# Mutating a minibinder against a RelE/ParE family toxin

One arginine on a strand of the target met the starting binder in three ways at once: through a salt bridge, a hydrogen bond and side-chain packing. The target was a type II toxin-antitoxin system RelE/ParE family toxin from Hyphomicrobiales, and the binder was a helical minibinder of 85 residues. All structures and binding effects described here were computed, not measured.

Target sequence: MRRVLLTAAAQADIEEALDWYKERAPAVVPRFREALQVAVARIAENSKQFPILSHQTRRVLLRRFPYIVIFRETRDRAYIVAVFHASRDIRKFH

Starting binder sequence: MPFEPFMSVEDFEEFIDDEENAKIYALSVARRVSKVSPEKGRQFEAYLESGKLSEFRTFAREYYRKNGGRENPLDFVEKFLKKAQ

Computed backbone of the complex, before any changes:
């Protein structure tokens, strides 16, 4: 099981998403946090199940939310580097 | 706060010492900066494409240590581009 770590950029992405829901649909905030926690757990348990995107990064689509978690795994770490809305142009992340 | 942790300074130093991690981190910073300032995002990406990844890695390590893992991507890029001139 890998230790999952978030970069400051990924944490800022999450905070922006949480703030957006807090202002518009606050009842959704706990469900969004739970979806993130589930994604982190799945990455920690079996990161290789997720498809490679580019630059040896992988992606996880959150359950029931249109957000993608981008991470890179190493032997004993998985680094979450971005969390963004799926409708954005993912090609800019290469 | 069950959602976890920012990288320690030691964690970040290990992270950024890997060239592929550094490239990915640079792309994520560029993406965030481009949302606020497309021009600065383009300048930053052009600088990285000119082969200056080593300079980015050194600056990022120092910036992260100085700021305790609290990053403002626009401030980071502005300082990086200024130093690179």
């Amino acid at each position: 099981m890998r230790r999952v770590l978030l970069t400051a950029a990924a944490q800022a992405d999450i905070e922006e998403a949480l703030d957006w829901y807090k202002e518009r649909a606050p009842a959704v905030v706990p469900r969004f946090r739970e979806a993130l926690q589930v994604a982190v757990a799945r990455i920690a348990e079996n990161s290789k199940q997720f498809p490679i995107l580019s630059h040896q990064t992988r992606r996880v689509l959150l359950r029931r939310f249109p957000y993608i978690v981008i991470f890179r795994e190493t032997r004993d770490r998985a680094y979450i580097v971005a969390v963004f809305h799926a409708s954005r142009d993912i090609r800019k992340f290469h | 706060m069950p959602f976890e942790p920012f990288m320690s300074v030691e964690d970040f130093e290990e992270f950024i010492d890997d060239e592929e991690n550094a490239k990915i981190y640079a792309l994520s910073v560029a993406r965030r900066v481009s949302k606020v300032s497309p021009e600065k995002g383009r300048q930053f990406e052009a600088y990285l494409e000119s082969g200056k990844l080593s300079e980015f890695r050194t600056f990022a390590r120092e910036y992260y240590r100085k700021n305790g893992g609290r990053e403002n991507p626009l401030d980071f890029v502005e300082k990086f581009l200024k130093k690179a001139q």

Each design was made from, and compared with, the best binder so far, called the reference. Mutations always refer to the binder.

## M7P/F15I

The binder's loop residue M7 lay against target L5, L6, T7 and Y79, while F15 in helix 1 covered target T7, Y79 and V81. Replacing both was predicted to weaken binding greatly, and no reliable bound arrangement emerged. Proline restricts the backbone and isoleucine lacks a broad ring, so either could have disturbed this shared patch.

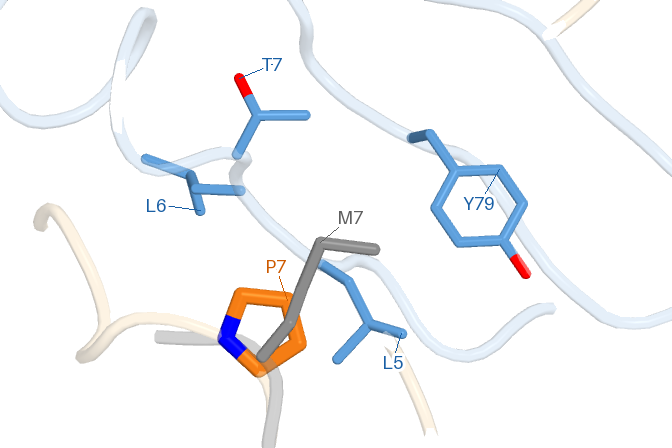
M7P laid onto the reference pose near target L5, L6, T7 and Y79, with the old side chain gray, the new one orange and target residues blue. Throughout, dashed lines are the polar contacts of just the one model drawn; the text goes by what most predictions agree on, which may be fewer bonds.

## F3L/F15Y

Binder F3 reached from the N-terminal loop to target L6, I14, L36, Q37 and V40, and binder F15 rested on target T7, Y79 and V81. Computed binding went down sharply, leaving the binder's placement uncertain. Leucine may have covered too little surface, or the tyrosine hydroxyl may have fitted poorly.

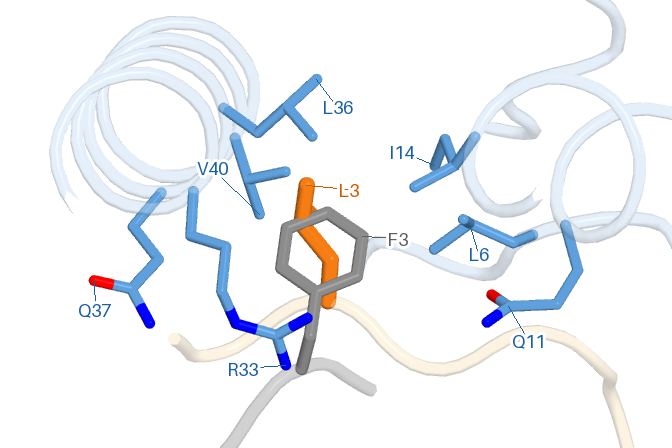
F3L superimposed on the reference pose, among target residues including L6, I14, L36 and V40.

## F6H/R31G

In the binder's loop, F6 touched target Q11; in helix 2, R31 formed a salt bridge with target D13 and leaned on F84. The pair was predicted to be strongly deleterious, and the complex could not be modelled with confidence. Glycine removes the charge and tends to destabilize helices, although the more polar histidine may also have contributed.

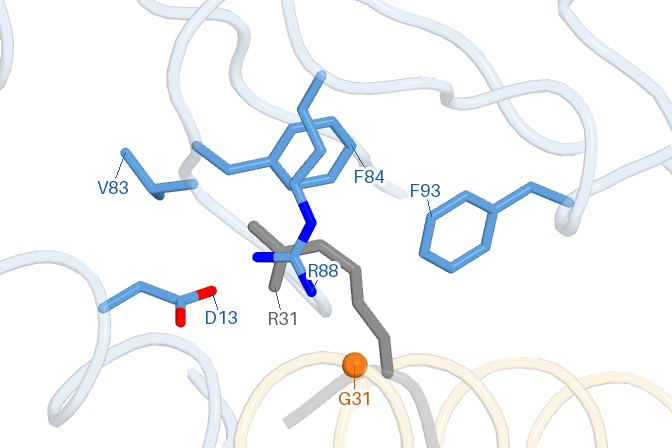
R31G beside target D13, V83, F84, R88 and F93.

## S28A

S28, in binder helix 2, only grazed target A9, V81 and F93. Alanine was predicted to strengthen binding. Its methyl group settled against target F93, and a small, nonpolar, helix-favoring residue probably suited these surroundings better than serine did. S28A was carried forward.

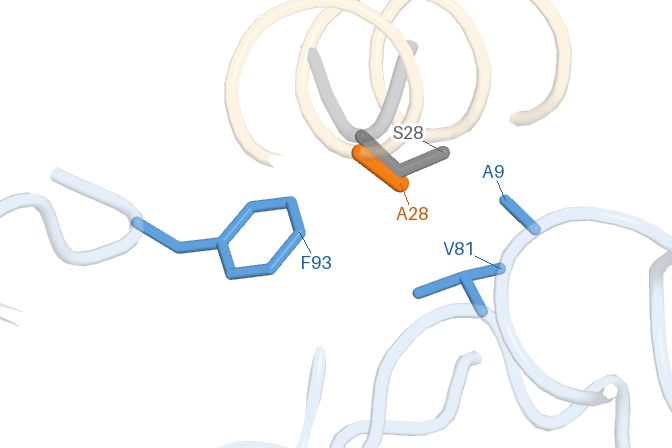
S28A with target A9, V81 and F93.

## D11E/E71L

D11 in binder helix 1 paired with target R3 and touched L5, while the binder's loop residue E71 lay against target A8. The predicted effect was positive, and both mutations were kept. E11 preserved the aspartate's contacts and L71 reached target A9 as well as A8, although binder M7 lost target L6. Leucine plausibly suited two alanines better than a charged residue did, but neither mutation was tested alone.

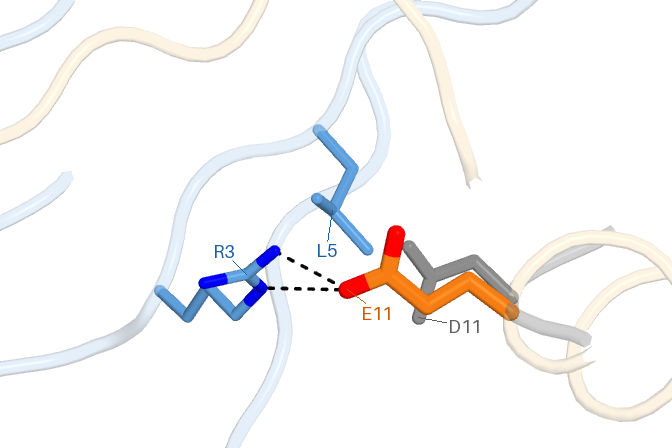
D11E next to target R3 and L5.

## I24T/Y25Q

On binder helix 2, I24 contacted target H55, T57, R72 and V81, and Y25 contacted target T7. These mutations were predicted to impair binding severely. T24 retained only target R72 and V81, Q25 hardly reached the surface, and several other contacts shifted. Smaller, more polar side chains probably left this face of the helix underpacked.

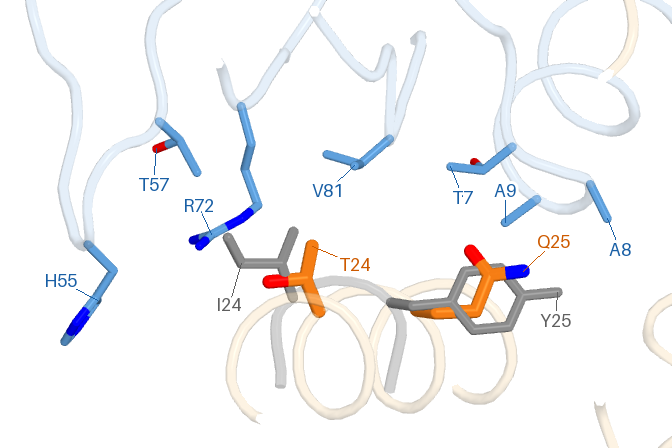
I24T/Y25Q facing target T7, A8, A9, H55, T57, R72 and V81.

## E20P/Y25K

Binder E20 rested against target R72, and binder Y25, further along helix 2, against target T7. The predicted effect was strongly negative, with no dependable model of the complex. Proline may have distorted the helix, or lysine may have been a poor substitute for an aromatic ring.

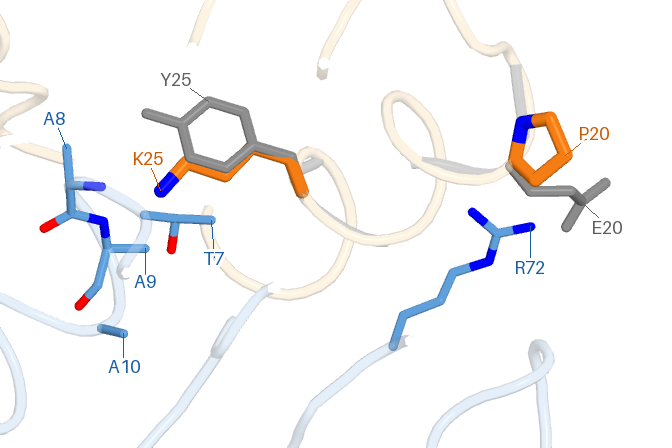
E20P/Y25K laid onto the reference pose near target T7, A8, A9, A10 and R72.

## E13K/I24L

E13 in binder helix 1 had no lasting target contact, whereas binder I24 touched target H55, T57, R72 and V81. Computed binding went up, and this design became the reference.

K13 also stayed off the target. L24 kept target T57 and R72 but exchanged H55 and V81 for F93. Elsewhere, binder F3 gained a backbone hydrogen bond to target Q11, and binder P5 met target V4. Leucine's different branching seems the likelier cause, although a contribution from the charge reversal cannot be excluded.

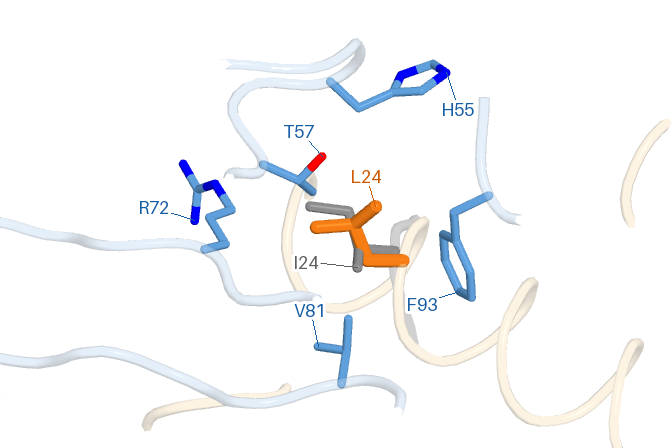
I24L among target H55, T57, R72, V81 and F93.

## R57K

R57, in binder helix 4, made no persistent contact with the target. Lysine was predicted to be neutral and was not adopted. It made no steady contact either, though binder R32 added packing against target D13. Keeping the same charge away from the interface presumably changed little.

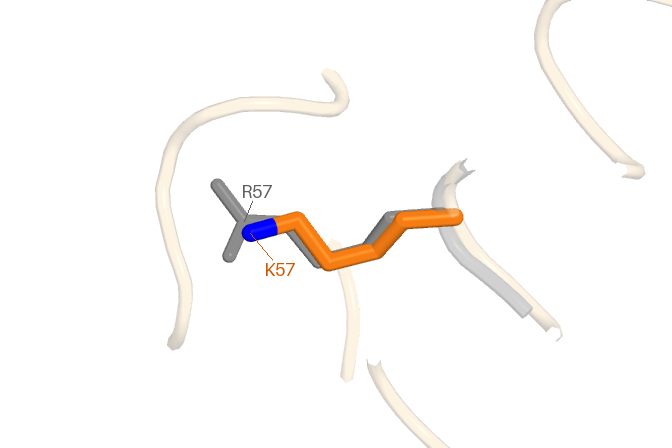
R57K, with no target residue near enough to be drawn.

## L24M/E45F

Binder L24 sat against target T57, R72 and F93, and E45 in helix 3 formed a salt bridge with target R91. The combination was predicted to weaken binding greatly. M24 held only target T57, and F45 found no steady partner. The hydrogen bond from binder F3 to target Q11 also disappeared, as did packing between binder N21 and target Y79. Poorer packing, the missing salt bridge or both could account for the decline.

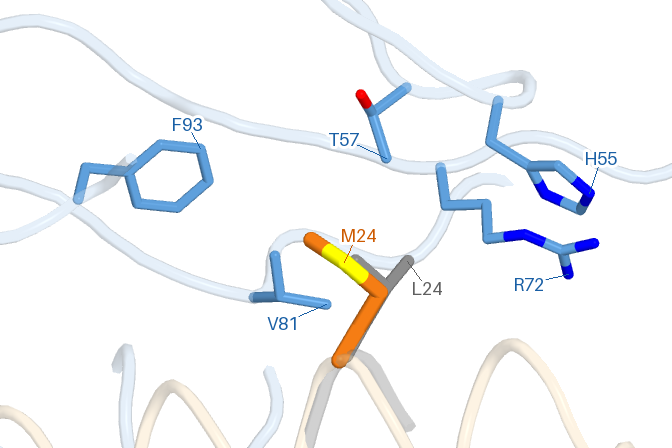
L24M with target H55, T57, R72, V81 and F93.

## L27V

L27 in binder helix 2 touched target F93. With valine, computed binding stayed about the same, and the reference was retained. The shorter side chain no longer reached the ring, which suggests that this particular contact contributed little.

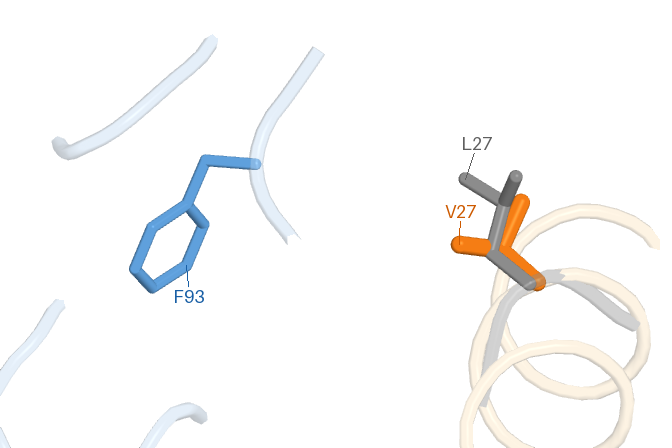
L27V near target F93.

## E11L/N21Y

Binder E11 bridged to target R3 and touched L5, while N21 in helix 2 hydrogen-bonded to target R72 and lay against Y79. This design was predicted to be highly deleterious, and no trustworthy pose was found. Leucine cannot form a salt bridge, and tyrosine may have been too bulky to take over the asparagine's role.

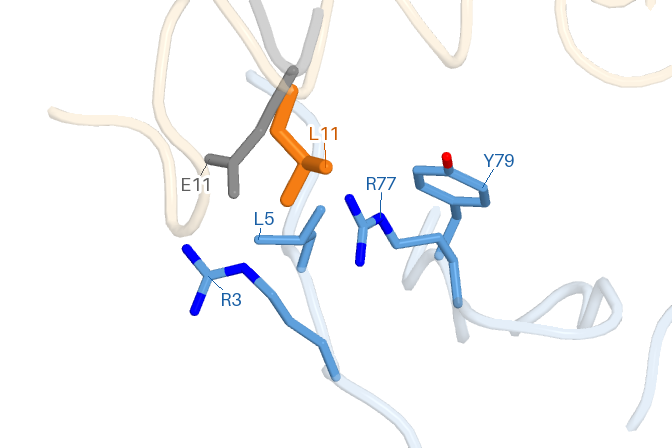
E11L superimposed on the reference pose beside target R3, L5, R77 and Y79.

## M1F

The binder's first residue, M1, only brushed target E15 and R33. The predicted effect of phenylalanine was negligible, so it was not kept. F1 merely skimmed target R33, and gains and losses elsewhere, around target Q11, R72 and Y79, apparently balanced out.

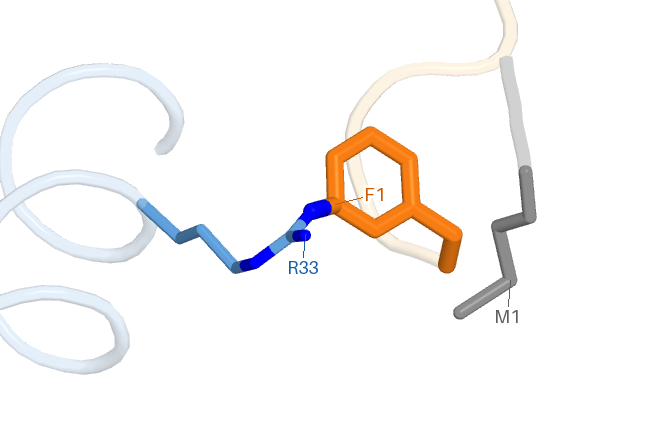
M1F near target R33, with the old binder laid onto the new pose.

## P5L/L27M

The binder's loop residue P5 lay along target V4, L5 and L6, sharing a backbone hydrogen bond with the last of these. Binder L27 touched target F93. The mutations were predicted to improve binding, and both entered the reference.

The new leucine kept the hydrogen bond, packed against target V4 and L6, and reached V40, while M27 stayed on target F93. The loop also rearranged: binder M1 and F6 met target L6, and binder E4 made a backbone hydrogen bond to target R3, while binder F3 gave up target L6, Q11 and L36. Replacing the rigid proline may have let the loop fit the target strand better, but its effect was not separated from that of L27M.

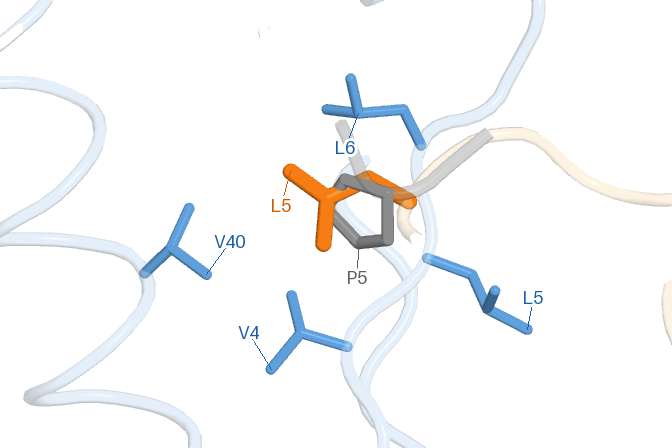
P5L alongside target V4, L5, L6 and V40.

## N21Y/A28M

In binder helix 2, N21 hydrogen-bonded to target R72 and touched Y79, and A28 sat against target F93. Computed binding went down steeply, and the binder could not be placed reliably. Both mutations added bulk, so crowding is a reasonable inference. N21Y had now appeared in two poorly rated designs, but never alone.

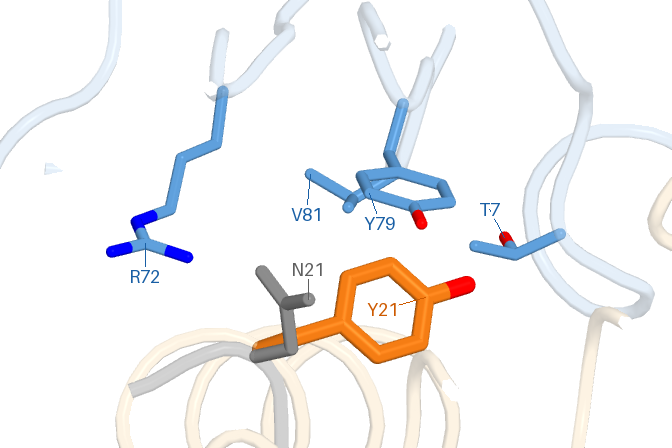
N21Y laid onto the reference pose near target T7, R72, Y79 and V81.

## R32L/R70A

R32 in binder helix 2 lay across target A9, A12 and D13, forming salt bridges with D13 and E16. The binder's loop residue R70 paired with target E15. Removing both arginines was predicted to be neutral, and the reference stood. L32 still covered target A9 and A12, A70 had no steady contact, and those salt bridges were gone. Exposed ion pairs often contribute little, and new contacts, including a bridge from binder E11 to target R77, may have compensated.

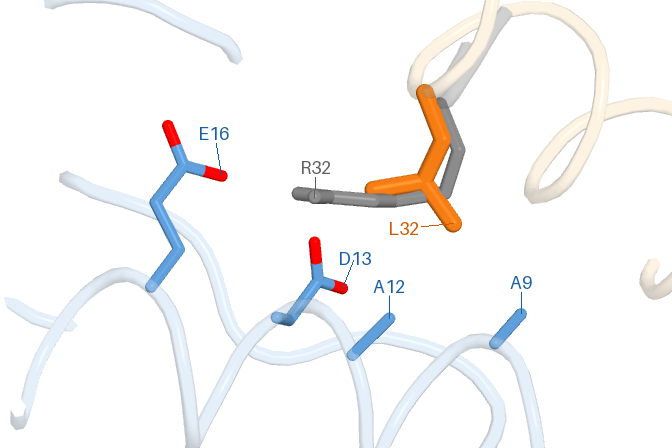
R32L facing target A9, A12, D13 and E16.

## L24I/Y64I

Binder L24 contacted target T57, R72 and F93, whereas binder Y64 just grazed target A8. The predicted effect was large and negative. I24 touched only target T57 and V81, and I64 had no stable partner. Binder Y25 and L71 also lost target A9, and binder R70 lost target E15. Since earlier references had accommodated I24, part of the cost may have come from losing Y64 as a support for nearby binder residues.

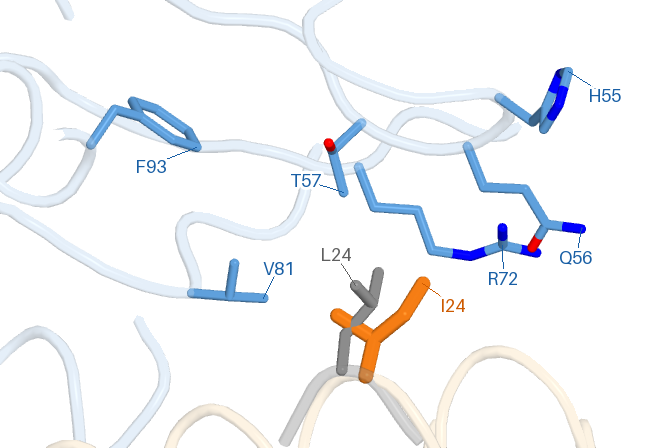
L24I among target H55, Q56, T57, R72, V81 and F93.

## E11K/D18V

Binder E11 paired with target R3 and touched L5, and D18, in the loop after helix 1, paired with target R72. These mutations were predicted to impair binding severely. Both salt bridges vanished, K11 sat near the like charge of target R77, and V18 scarcely reached target R72. The binder's N-terminal loop lost contacts too. This arginine-rich surface probably favors acidic partners.

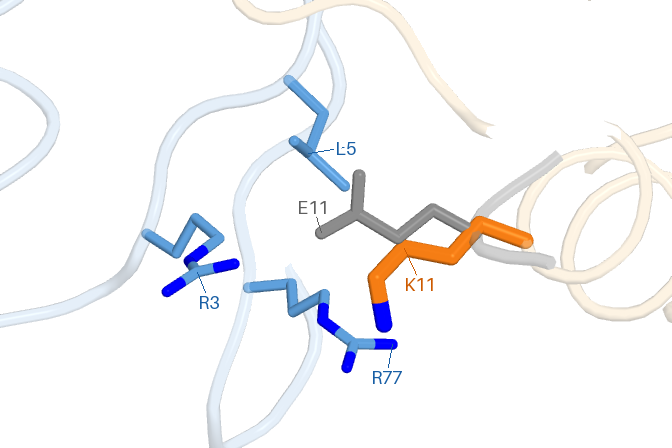
E11K with target R3, L5 and R77.

## The final design: P5L/D11E/E13K/I24L/L27M/S28A/E71L

The best design overall was the reference established by P5L/L27M. With its seven accumulated mutations, it was predicted to bind far better than the starting binder.

Final binder sequence: MPFELFMSVEEFKEFIDDEENAKLYAMAVARRVSKVSPEKGRQFEAYLESGKLSEFRTFAREYYRKNGGRLNPLDFVEKFLKKAQ

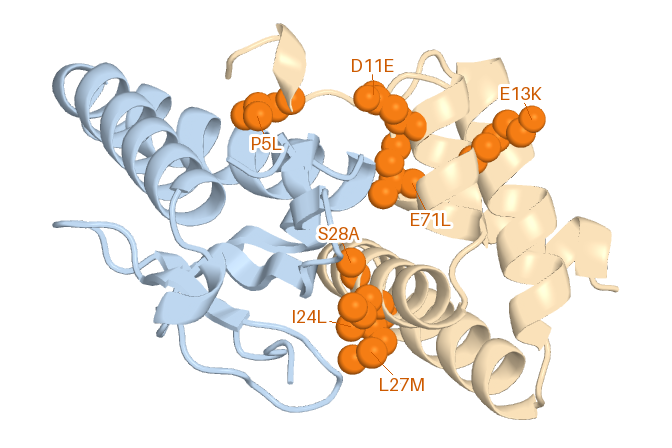
The final complex, with the target pale blue, the binder pale orange and side chains that differ from the start shown as orange spheres.

## What this target wants from a binder

The predictions favored closely fitted nonpolar side chains on binder helix 2: alanine at 28 against target F93, the only gain traced to a single mutation, and leucine at 24 against target T57, R72 and F93. They also favored designs with leucine at binder position 5, beside target V4, L6 and V40, and at 71, over target A8 and A9. Binder M7, F15 and Y25 supplied hydrophobic and aromatic packing around target T7.

Around this packing, the favored designs matched target R3, R77 and R72 with acidic binder residues at 11, 14 and 18, respectively. They also kept binder N21 on target R72, R31 on target D13 and E45 on target R91. Binder positions 1, 27, 32, 57 and 70 tolerated the substitutions tried.

The predictions disfavored designs that removed the acids at binder positions 11 and 18, added bulk at 21 and 28, put threonine at 24, replaced the aromatic residues at 15, 25 or 64, or introduced proline at 7 or 20 or glycine at 31. All of these warnings came from paired mutations, so the cost at any one position remains an inference.